Nanobody mutations against a molybdopterin synthase sulfur carrier subunit

The target is the molybdopterin synthase sulfur carrier subunit from a Thermoproteota archaeon.

Target sequence: MPLVKVKLYMSFREIAGSEEISLYLPDGATVADMLEEISKELPELGRRIEKEDYILMKGGRWPKPHEKLSEGDEFALFPPVGGGSPEVL

Starting nanobody, numbered sequentially along the chain: QVQLVESGGGLVQAGGSLRLSCAASGYTVSDYPNGWYRQAPGKERELVAGIDVDGDSTYYADSVKGRFTISRDNAKNTVYLQMNSLKPEDTAVYYCAAIDVDTYLYKYWGQGTQVTVSS

Predicted structure:
């Protein structure tokens, strides 16, 4: 049963009341299964996921729903809107 | 100094196409995931397309899937957004940005280019 972590950003931290969620999932579970489990645990976040009002990243990439989970996987979950002011360097 | 300069915006009729360009200087576009964001009047800025450092992983907002294509030309240090089948709801200022994978905020972004889609 892989253990995965989902770090929350922006308004999703306030919705969840936490900066991260840890999940144990069955062997062979996918990214889609992970999102479904999050939705069961946190219904308000689940409504955002159902409406596709979220971005899910793994490091610098956007994983596909059918991608299998591995032990120690870390994801970032945040809303598609918001963010800081422009930064010029 | 880092600069990102968007171009290619304009006024176009619904169903039309535009290709946006984002020319970067001061950093290498393949060092970060890149994104195209848009901000419509009275709305917050949203990510509409993204591409990872290898070009193997892409993101498209549900509202643009099948119509928009993000790409990158590393030799020109430029990121593109091909926008087809444009709709009035695509009207916005479009920004390209480098994405910070530690904070998932914009690390660098440009001044924007206006896209206006008329019915």
């Amino acid at each position: 049963m892989p253990l995965v972590k989902v770090k929350l950003y922006m308004s999703f931290r306030e919705i969840a009341g936490s900066e991260e969620i840890s999940l144990y999932l069955p062997d062979g579970a996918t990214v889609a299964d992970m999102l479904e489990e999050i939705s069961k645990e946190l219904p308000e976040l689940g409504r955002r996921i159902e409406k596709e009002d979220y971005i899910l990243m793994k490091g610098g990439r956007w994983p596909k729903p059918h991608e299998k989970l591995s032990e120690g996987d870390e994801f970032a979950l945040f809303p598609p809107v918001g963010g800081g002011s422009p930064e010029v360097l | 100094q880092v600069q990102l300069v968007e171009s290619g915006g304009g006024l176009v009729q619904a169903g039309g196409s535009l290709r946006l360009s984002c020319a970067a200087s001061g950093y290498t576009v393949s060092d970060y995931p890149n994104g195209w964001y848009r901000q419509a009047p009275g709305k917050e800025r949203e990510l509409v397309a993204g591409i990872d450092v290898d070009g193997d992983s892409t993101y498209y907002a549900d509202s643009v899937k099948g119509r928009f294509t993000i790409s990158r030309d590393n030799a020109k240090n430029t990121v593109y957004l091909q926008m087809n089948s444009l709709k009035p709801e695509d009207t916005a200022v479009y920004y390209c940005a480098a994405i910070d994978v530690d904070t998932y905020l914009y690390k660098y972004w440009g001044q924007g280019t206006q896209v206006t889609v008329s019915s």

All structures and effects described here are computed, and none has been confirmed by experiment.

Candidate 1. T103S makes predicted binding weaker. The binder's Thr103, in CDR3, only grazes the target's Tyr9, and serine does the same with one methyl group less. The contacts do not explain the loss, and the starting design remains the template.

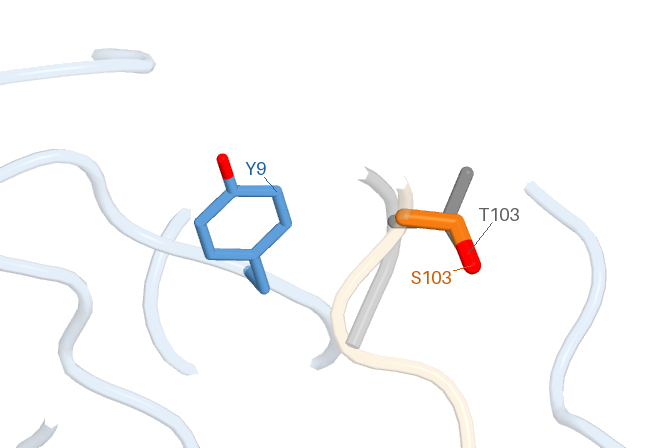
T103S beside the target's Tyr9, with the old side chain in gray, the new one in orange and target residues in blue. Only one of the repeated predictions is pictured each time, with dashes for its possible hydrogen bonds; some don't hold up in repeat predictions, and the text doesn't count them.

Candidate 2. Here L105D is examined. Modelled binding is diminished by it. Leu105 in CDR3 brushes the target's Met10 and Gly83, whereas aspartate presses against Met10 and the whole pose shifts. Binder Tyr37 and Ile99 pick up contacts, but Leu47 and Tyr104 lose their hydrogen bonds to the backbone of target Pro80 and Gly59. Binder Glu44 also comes near the like-charged target Asp53. A carboxylate is probably a poor neighbor for methionine, and the mutation is dropped.

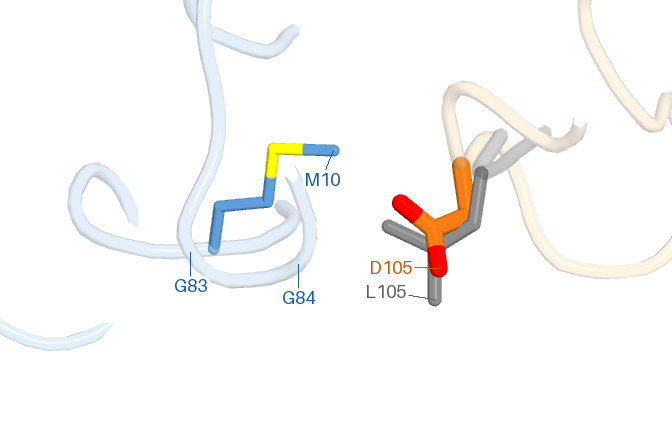
L105D with the target's Met10, Gly83 and Gly84.

Candidate 3. The N34V and Y106W variant parallels the template in predicted binding. Position 34 in CDR1 stays at the edge of the target's Trp62. In CDR3, tryptophan trades faint contacts with target Gly83, Gly84 and Glu87 for a faint one with Phe78. Binder Val101 gains target Gly60 while binder Ile99 loses Trp62, which may amount to an even exchange. Neither mutation is kept.

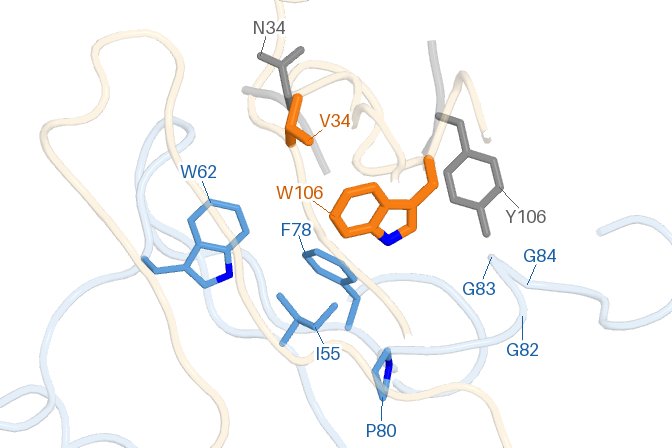
N34V and Y106W with target residues including Trp62, Phe78, Gly83 and Gly84.

Candidate 4. V101L makes computed binding weaker. Val101 in CDR3 rests against the target's Gly59, while the longer leucine lies on Gly60 instead, and binder Pro33 gains contact with target Trp62. Glycines expose their backbone to a partner, and the compact valine may fit this stretch more closely. Valine stays.

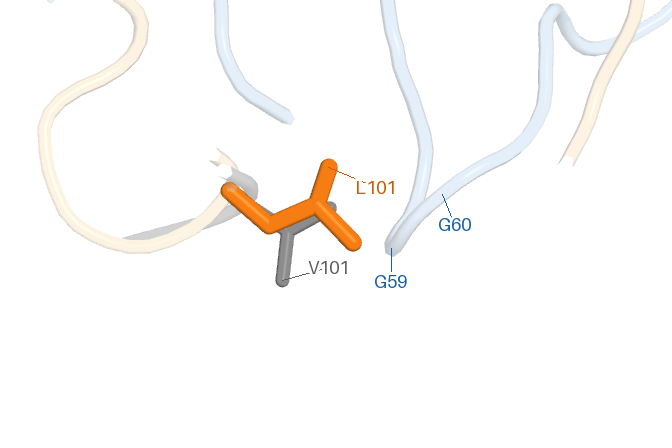
V101L with the target's Gly59 and Gly60.

Candidate 5. Here I51L and Y59F, both in CDR2, are examined. Predicted binding is greatly diminished, and no reliable binding arrangement emerges. In the template, Ile51 hardly reaches the target's Trp62, while Tyr59 lies against target Ile55 and Trp62. The changes are chemically modest, a moved branch and a lost hydroxyl, and neither can be blamed alone. Both are discarded.

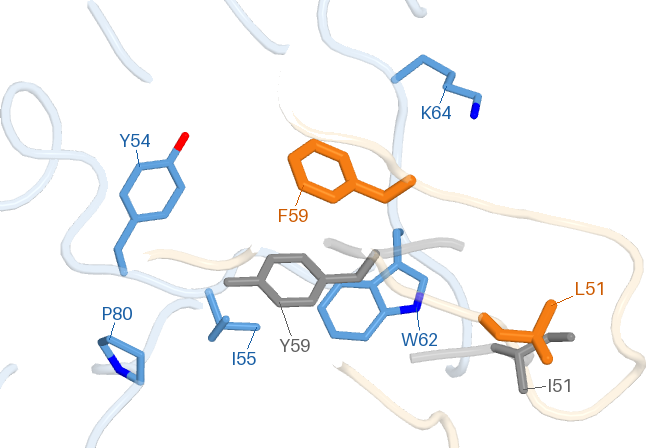
I51L and Y59F with target residues including Ile55, Trp62 and Pro80.

Candidate 6. The T58Y and Y106P variant outperforms the template in modelled binding. Tyr58 in CDR2 only skims the target's Trp62, as threonine did, and Pro106 in CDR3 keeps just a light touch on target Gly83. The gains lie elsewhere: binder Pro33, Asp52 and Ser57 all settle against Trp62, with Ser57 leaving target Arg61. Proline may stiffen CDR3 and tyrosine may reseat CDR2, but their effects cannot be separated. This becomes the template.

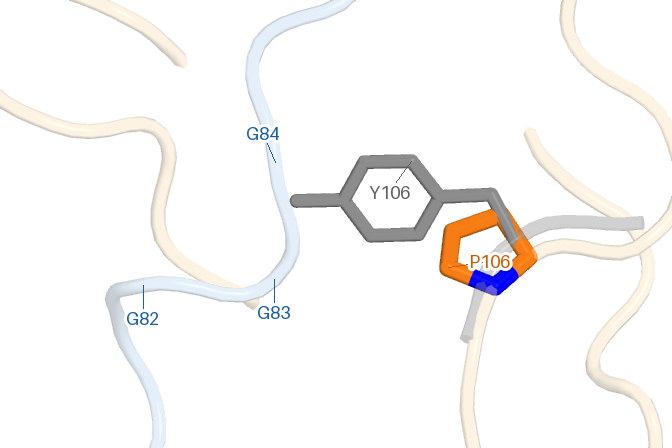
Y106P with the target's Gly82, Gly83 and Gly84.

Candidate 7. I99R makes predicted binding much weaker, and the nanobody can no longer be placed with confidence. Ile99 in CDR3 sits against the target's Trp62, near the hydrophobic Ile55, Met57 and Phe78. Candidate 3 lost that contact without penalty, so the likelier problem is fitting a long, charged side chain into nonpolar surroundings. Isoleucine is retained.

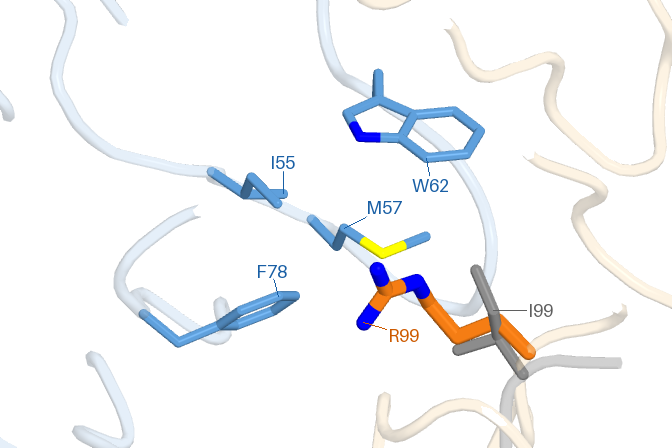
I99R with the target's Ile55, Met57, Trp62 and Phe78.

Candidate 8. Here Y59L, T103V and L105G are examined. Computed binding is sharply diminished, with no dependable model of the complex. The mutations remove the CDR2 ring that meets target Ile55 and Trp62, the CDR3 hydroxyl near target Tyr9, and the leucine that now rests on target Met10 and Gly83. Lost packing and a more flexible CDR3 are both plausible causes. The template stands.

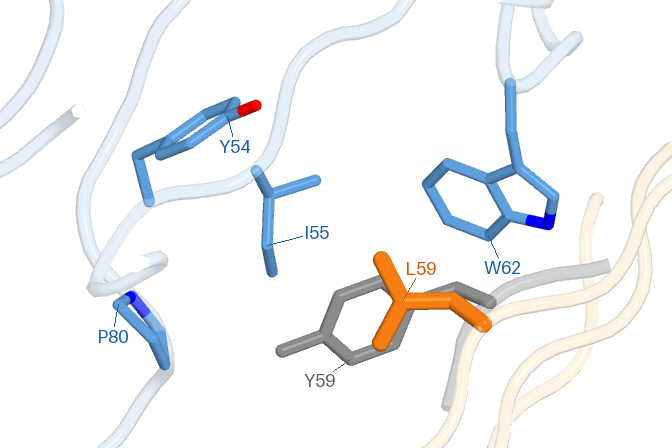
Y59L with the target's Tyr54, Ile55, Trp62 and Pro80.

Candidate 9. The G50R, Y104D and L105I variant falls far below the template in predicted binding, and its position on the target is uncertain. Tyr104 in CDR3 normally nestles among target Tyr9, Met57, Gly59, Ala76 and Phe78 and hydrogen-bonds to the Gly59 backbone. Aspartate would put a charge in this largely hydrophobic patch, making it a natural suspect. However, arginine also adds bulk to CDR2 near target Trp62, and isoleucine alters the side chain facing target Met10. None is kept.

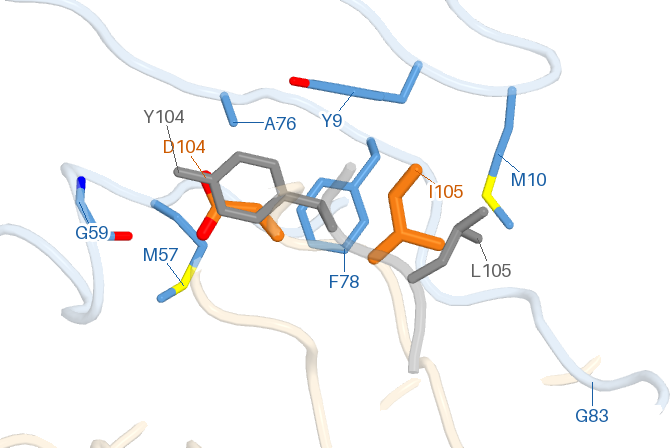
Y104D and L105I with target residues including Tyr9, Met10, Met57, Gly59 and Phe78.

Candidate 10. T103S, now on the template carrying Tyr58 and Pro106, makes predicted binding essentially no different. Either side chain makes only glancing contact with the target's Tyr9. The loss seen in candidate 1 does not recur, suggesting that the effect depends on the rest of the binder. Threonine stays in the template.

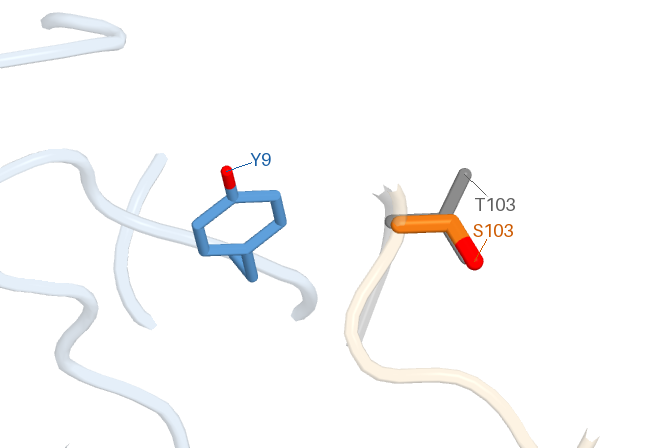
T103S with the target's Tyr9.

Candidate 11. Here P33V, D56Q and Y58W are examined. Modelled binding is diminished by them. Valine in CDR1 preserves proline's contacts with target Met57, Gly60 and Trp62. In CDR2, position 56 has no consistent partner before or after, and position 58 stays marginal to Trp62. The losses are in CDR3, where Ile99 leaves target Trp62 and Val101 leaves target Gly59. This hints at an indirect effect on loop placement, and the set is dropped.

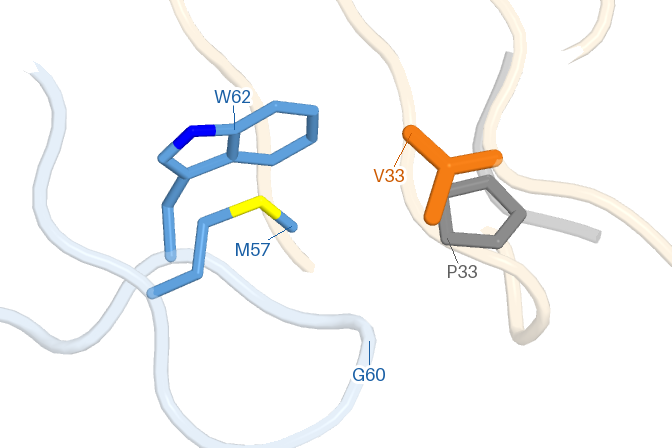
P33V with the target's Met57, Gly60 and Trp62.

Candidate 12. The I51Y variant outperforms the template in computed binding. Isoleucine just reaches the target's Trp62, and tyrosine has no lasting target contact at all, yet the surrounding interface reorganizes. Binder Val53 forms a backbone-to-backbone hydrogen bond with target Gly60, and binder Asp52 replaces Ser57 in bonding to the Trp62 backbone. Framework Leu47 shifts its packing from target Ile55 to Pro80, and binder Pro33 releases Trp62. The benefit probably comes from how CDR2 now sits, and this variant becomes the template.

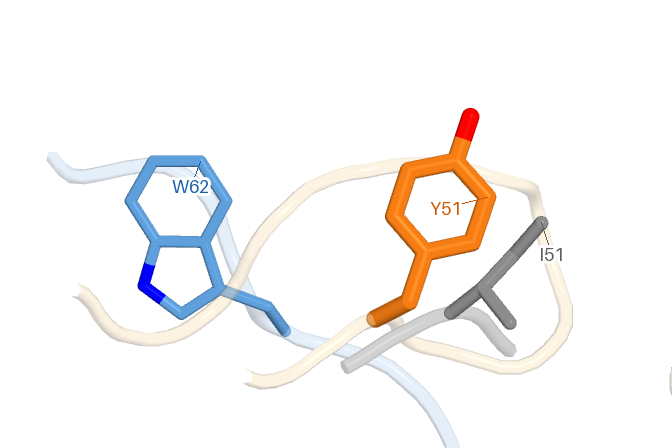
I51Y with the target's Trp62.

Candidate 13. V53T with D54S makes predicted binding about the same. Threonine in CDR2 keeps valine's packing and backbone bond with the target's Gly60 and adds another hydrogen bond to that backbone. Serine still lies against target Arg61 but gives up aspartate's salt bridge. The gain and loss might offset each other, and neither mutation is carried forward.

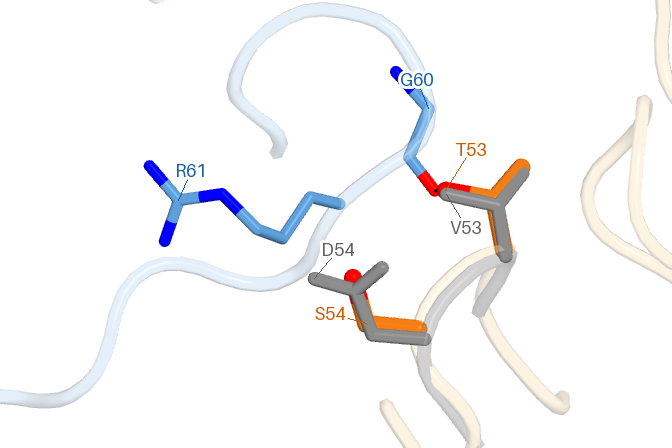
V53T and D54S with the target's Gly60 and Arg61.

Candidate 14. Here V53T is examined alone. Predicted binding is greatly diminished by it. This time threonine loses the backbone bond to target Gly60 and scarcely meets that residue. Binder Asp52 loses its bond to target Trp62, binder Asp54 leaves target Arg61, and binder Leu47 returns from target Pro80 to Ile55. Much of the arrangement from candidate 12 is thus undone, although the contacts do not reveal why threonine held it in candidate 13. Valine stays.

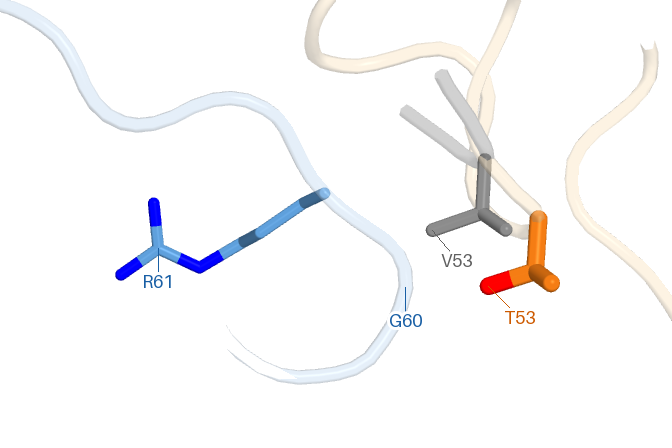
V53T with the target's Gly60 and Arg61.

Candidate 15. The V53T and L105T variant parallels the template in modelled binding. Thr53 again holds target Gly60 with the backbone bond and an additional hydrogen bond. In CDR3, the shorter Thr105 only brushes target Met10 and loses Gly83, while framework Trp109 leaves target Pro86. Across the Thr53 variants, the outcome seems to follow whether the Gly60 pairing survives. The template is unchanged.

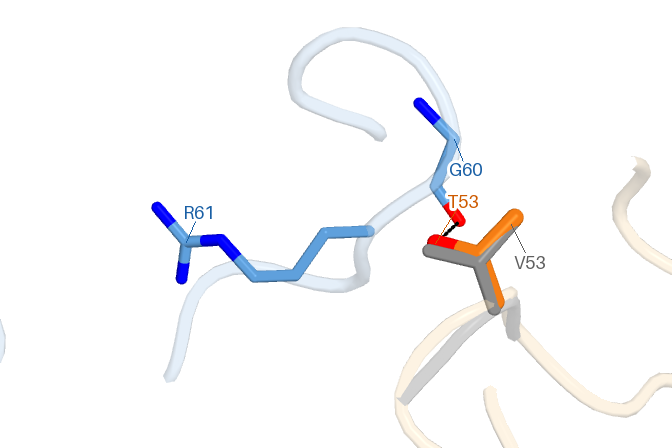
V53T beside the target's Gly60 and Arg61.

Candidate 16. P33I, Y58T and Y104F together make computed binding much weaker. In this template, binder Tyr58 lies firmly against target Ile55, Met57 and Trp62, and threonine retains only a trace of the Trp62 contact. Phe104 still fills the hydrophobic patch but lacks the hydrogen bond to target Gly59, presumably for want of a hydroxyl. Ile33 exchanges target Met57 for Trp62, and the bond to the Trp62 backbone passes from binder Asp52 back to Ser57. Any of the mutations could contribute, and all are discarded.

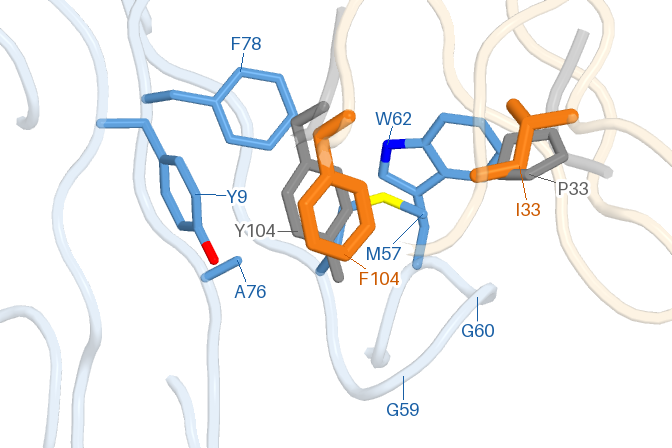
P33I and Y104F with target residues including Tyr9, Met57, Gly59, Gly60 and Trp62.

Candidate 17. Here Y51I, S57V and T103S are examined. Predicted binding is enhanced by them. The restored Ile51 has no regular target partner, Val57 in CDR2 stays at the fringe of target Trp62, and Ser103 stays at the fringe of target Tyr9 and Met10. Binder Pro106 closes onto target Gly83, while binder Asp52 loses its packing against Trp62 but keeps its hydrogen bond. The Val53 pairing with target Gly60 also persists, so it does not require Tyr51. These small differences do not clearly explain the gain or single out a mutation. All are kept.

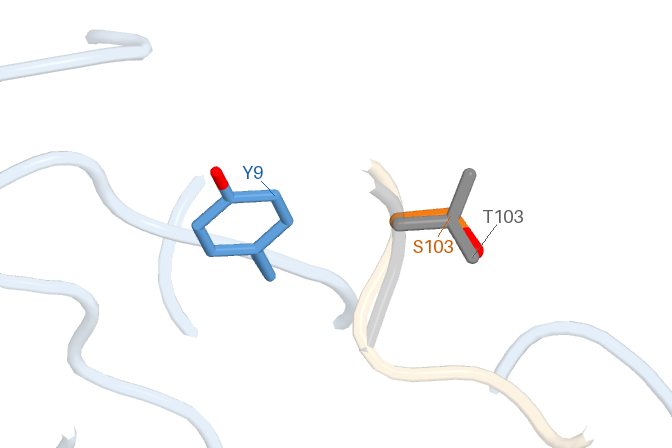
T103S next to the target's Tyr9.

Candidate 17 is the best design overall. It differs from the start by S57V, T58Y, T103S and Y106P, has a confidently modelled interface, and is predicted to bind far better.

Final sequence: QVQLVESGGGLVQAGGSLRLSCAASGYTVSDYPNGWYRQAPGKERELVAGIDVDGDVYYYADSVKGRFTISRDNAKNTVYLQMNSLKPEDTAVYYCAAIDVDSYLPKYWGQGTQVTVSS

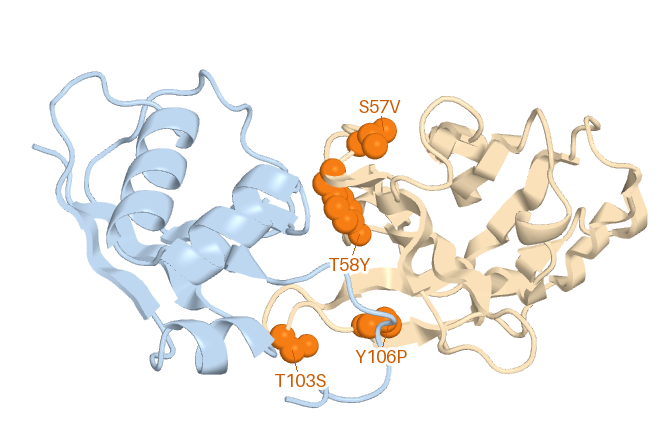
The whole final complex, with the target in pale blue, the binder in pale orange and the side chains that differ from the start as orange spheres.

The predictions favor a binder that covers the target's hydrophobic surface with aromatic rings and hydrogen-bonds to the backbone of its Gly59 to Trp62 loop. Binder Tyr104 does both, lying among target Tyr9, Met57, Ala76 and Phe78 and bonding to Gly59. Binder Tyr58 covers target Ile55, Met57 and Trp62, and Tyr59 covers target Ile55 and Pro80. Variants replacing these tyrosines all fare worse, though always with other mutations present.

Along that target loop, the models favor compact binder side chains: Val101 against Gly59, Pro33 against Gly60 and Met57, and Val53 paired with the Gly60 backbone, with Asp52 bonding to Trp62. Nonpolar Leu47, Leu105 and Pro106 meet target Pro80, Met10 and Gly83, respectively. Charge appears better suited to the rim, where binder Asp56 pairs with target Lys64 and binder Lys65 with target Glu52, although binder Asp62 remains close to that same glutamate.

The single mutations argue against arginine at binder position 99, aspartate at 105 and the longer leucine at 101. Threonine at 53 is a risk, tolerated only in variants that preserve the backbone pairing with target Gly60.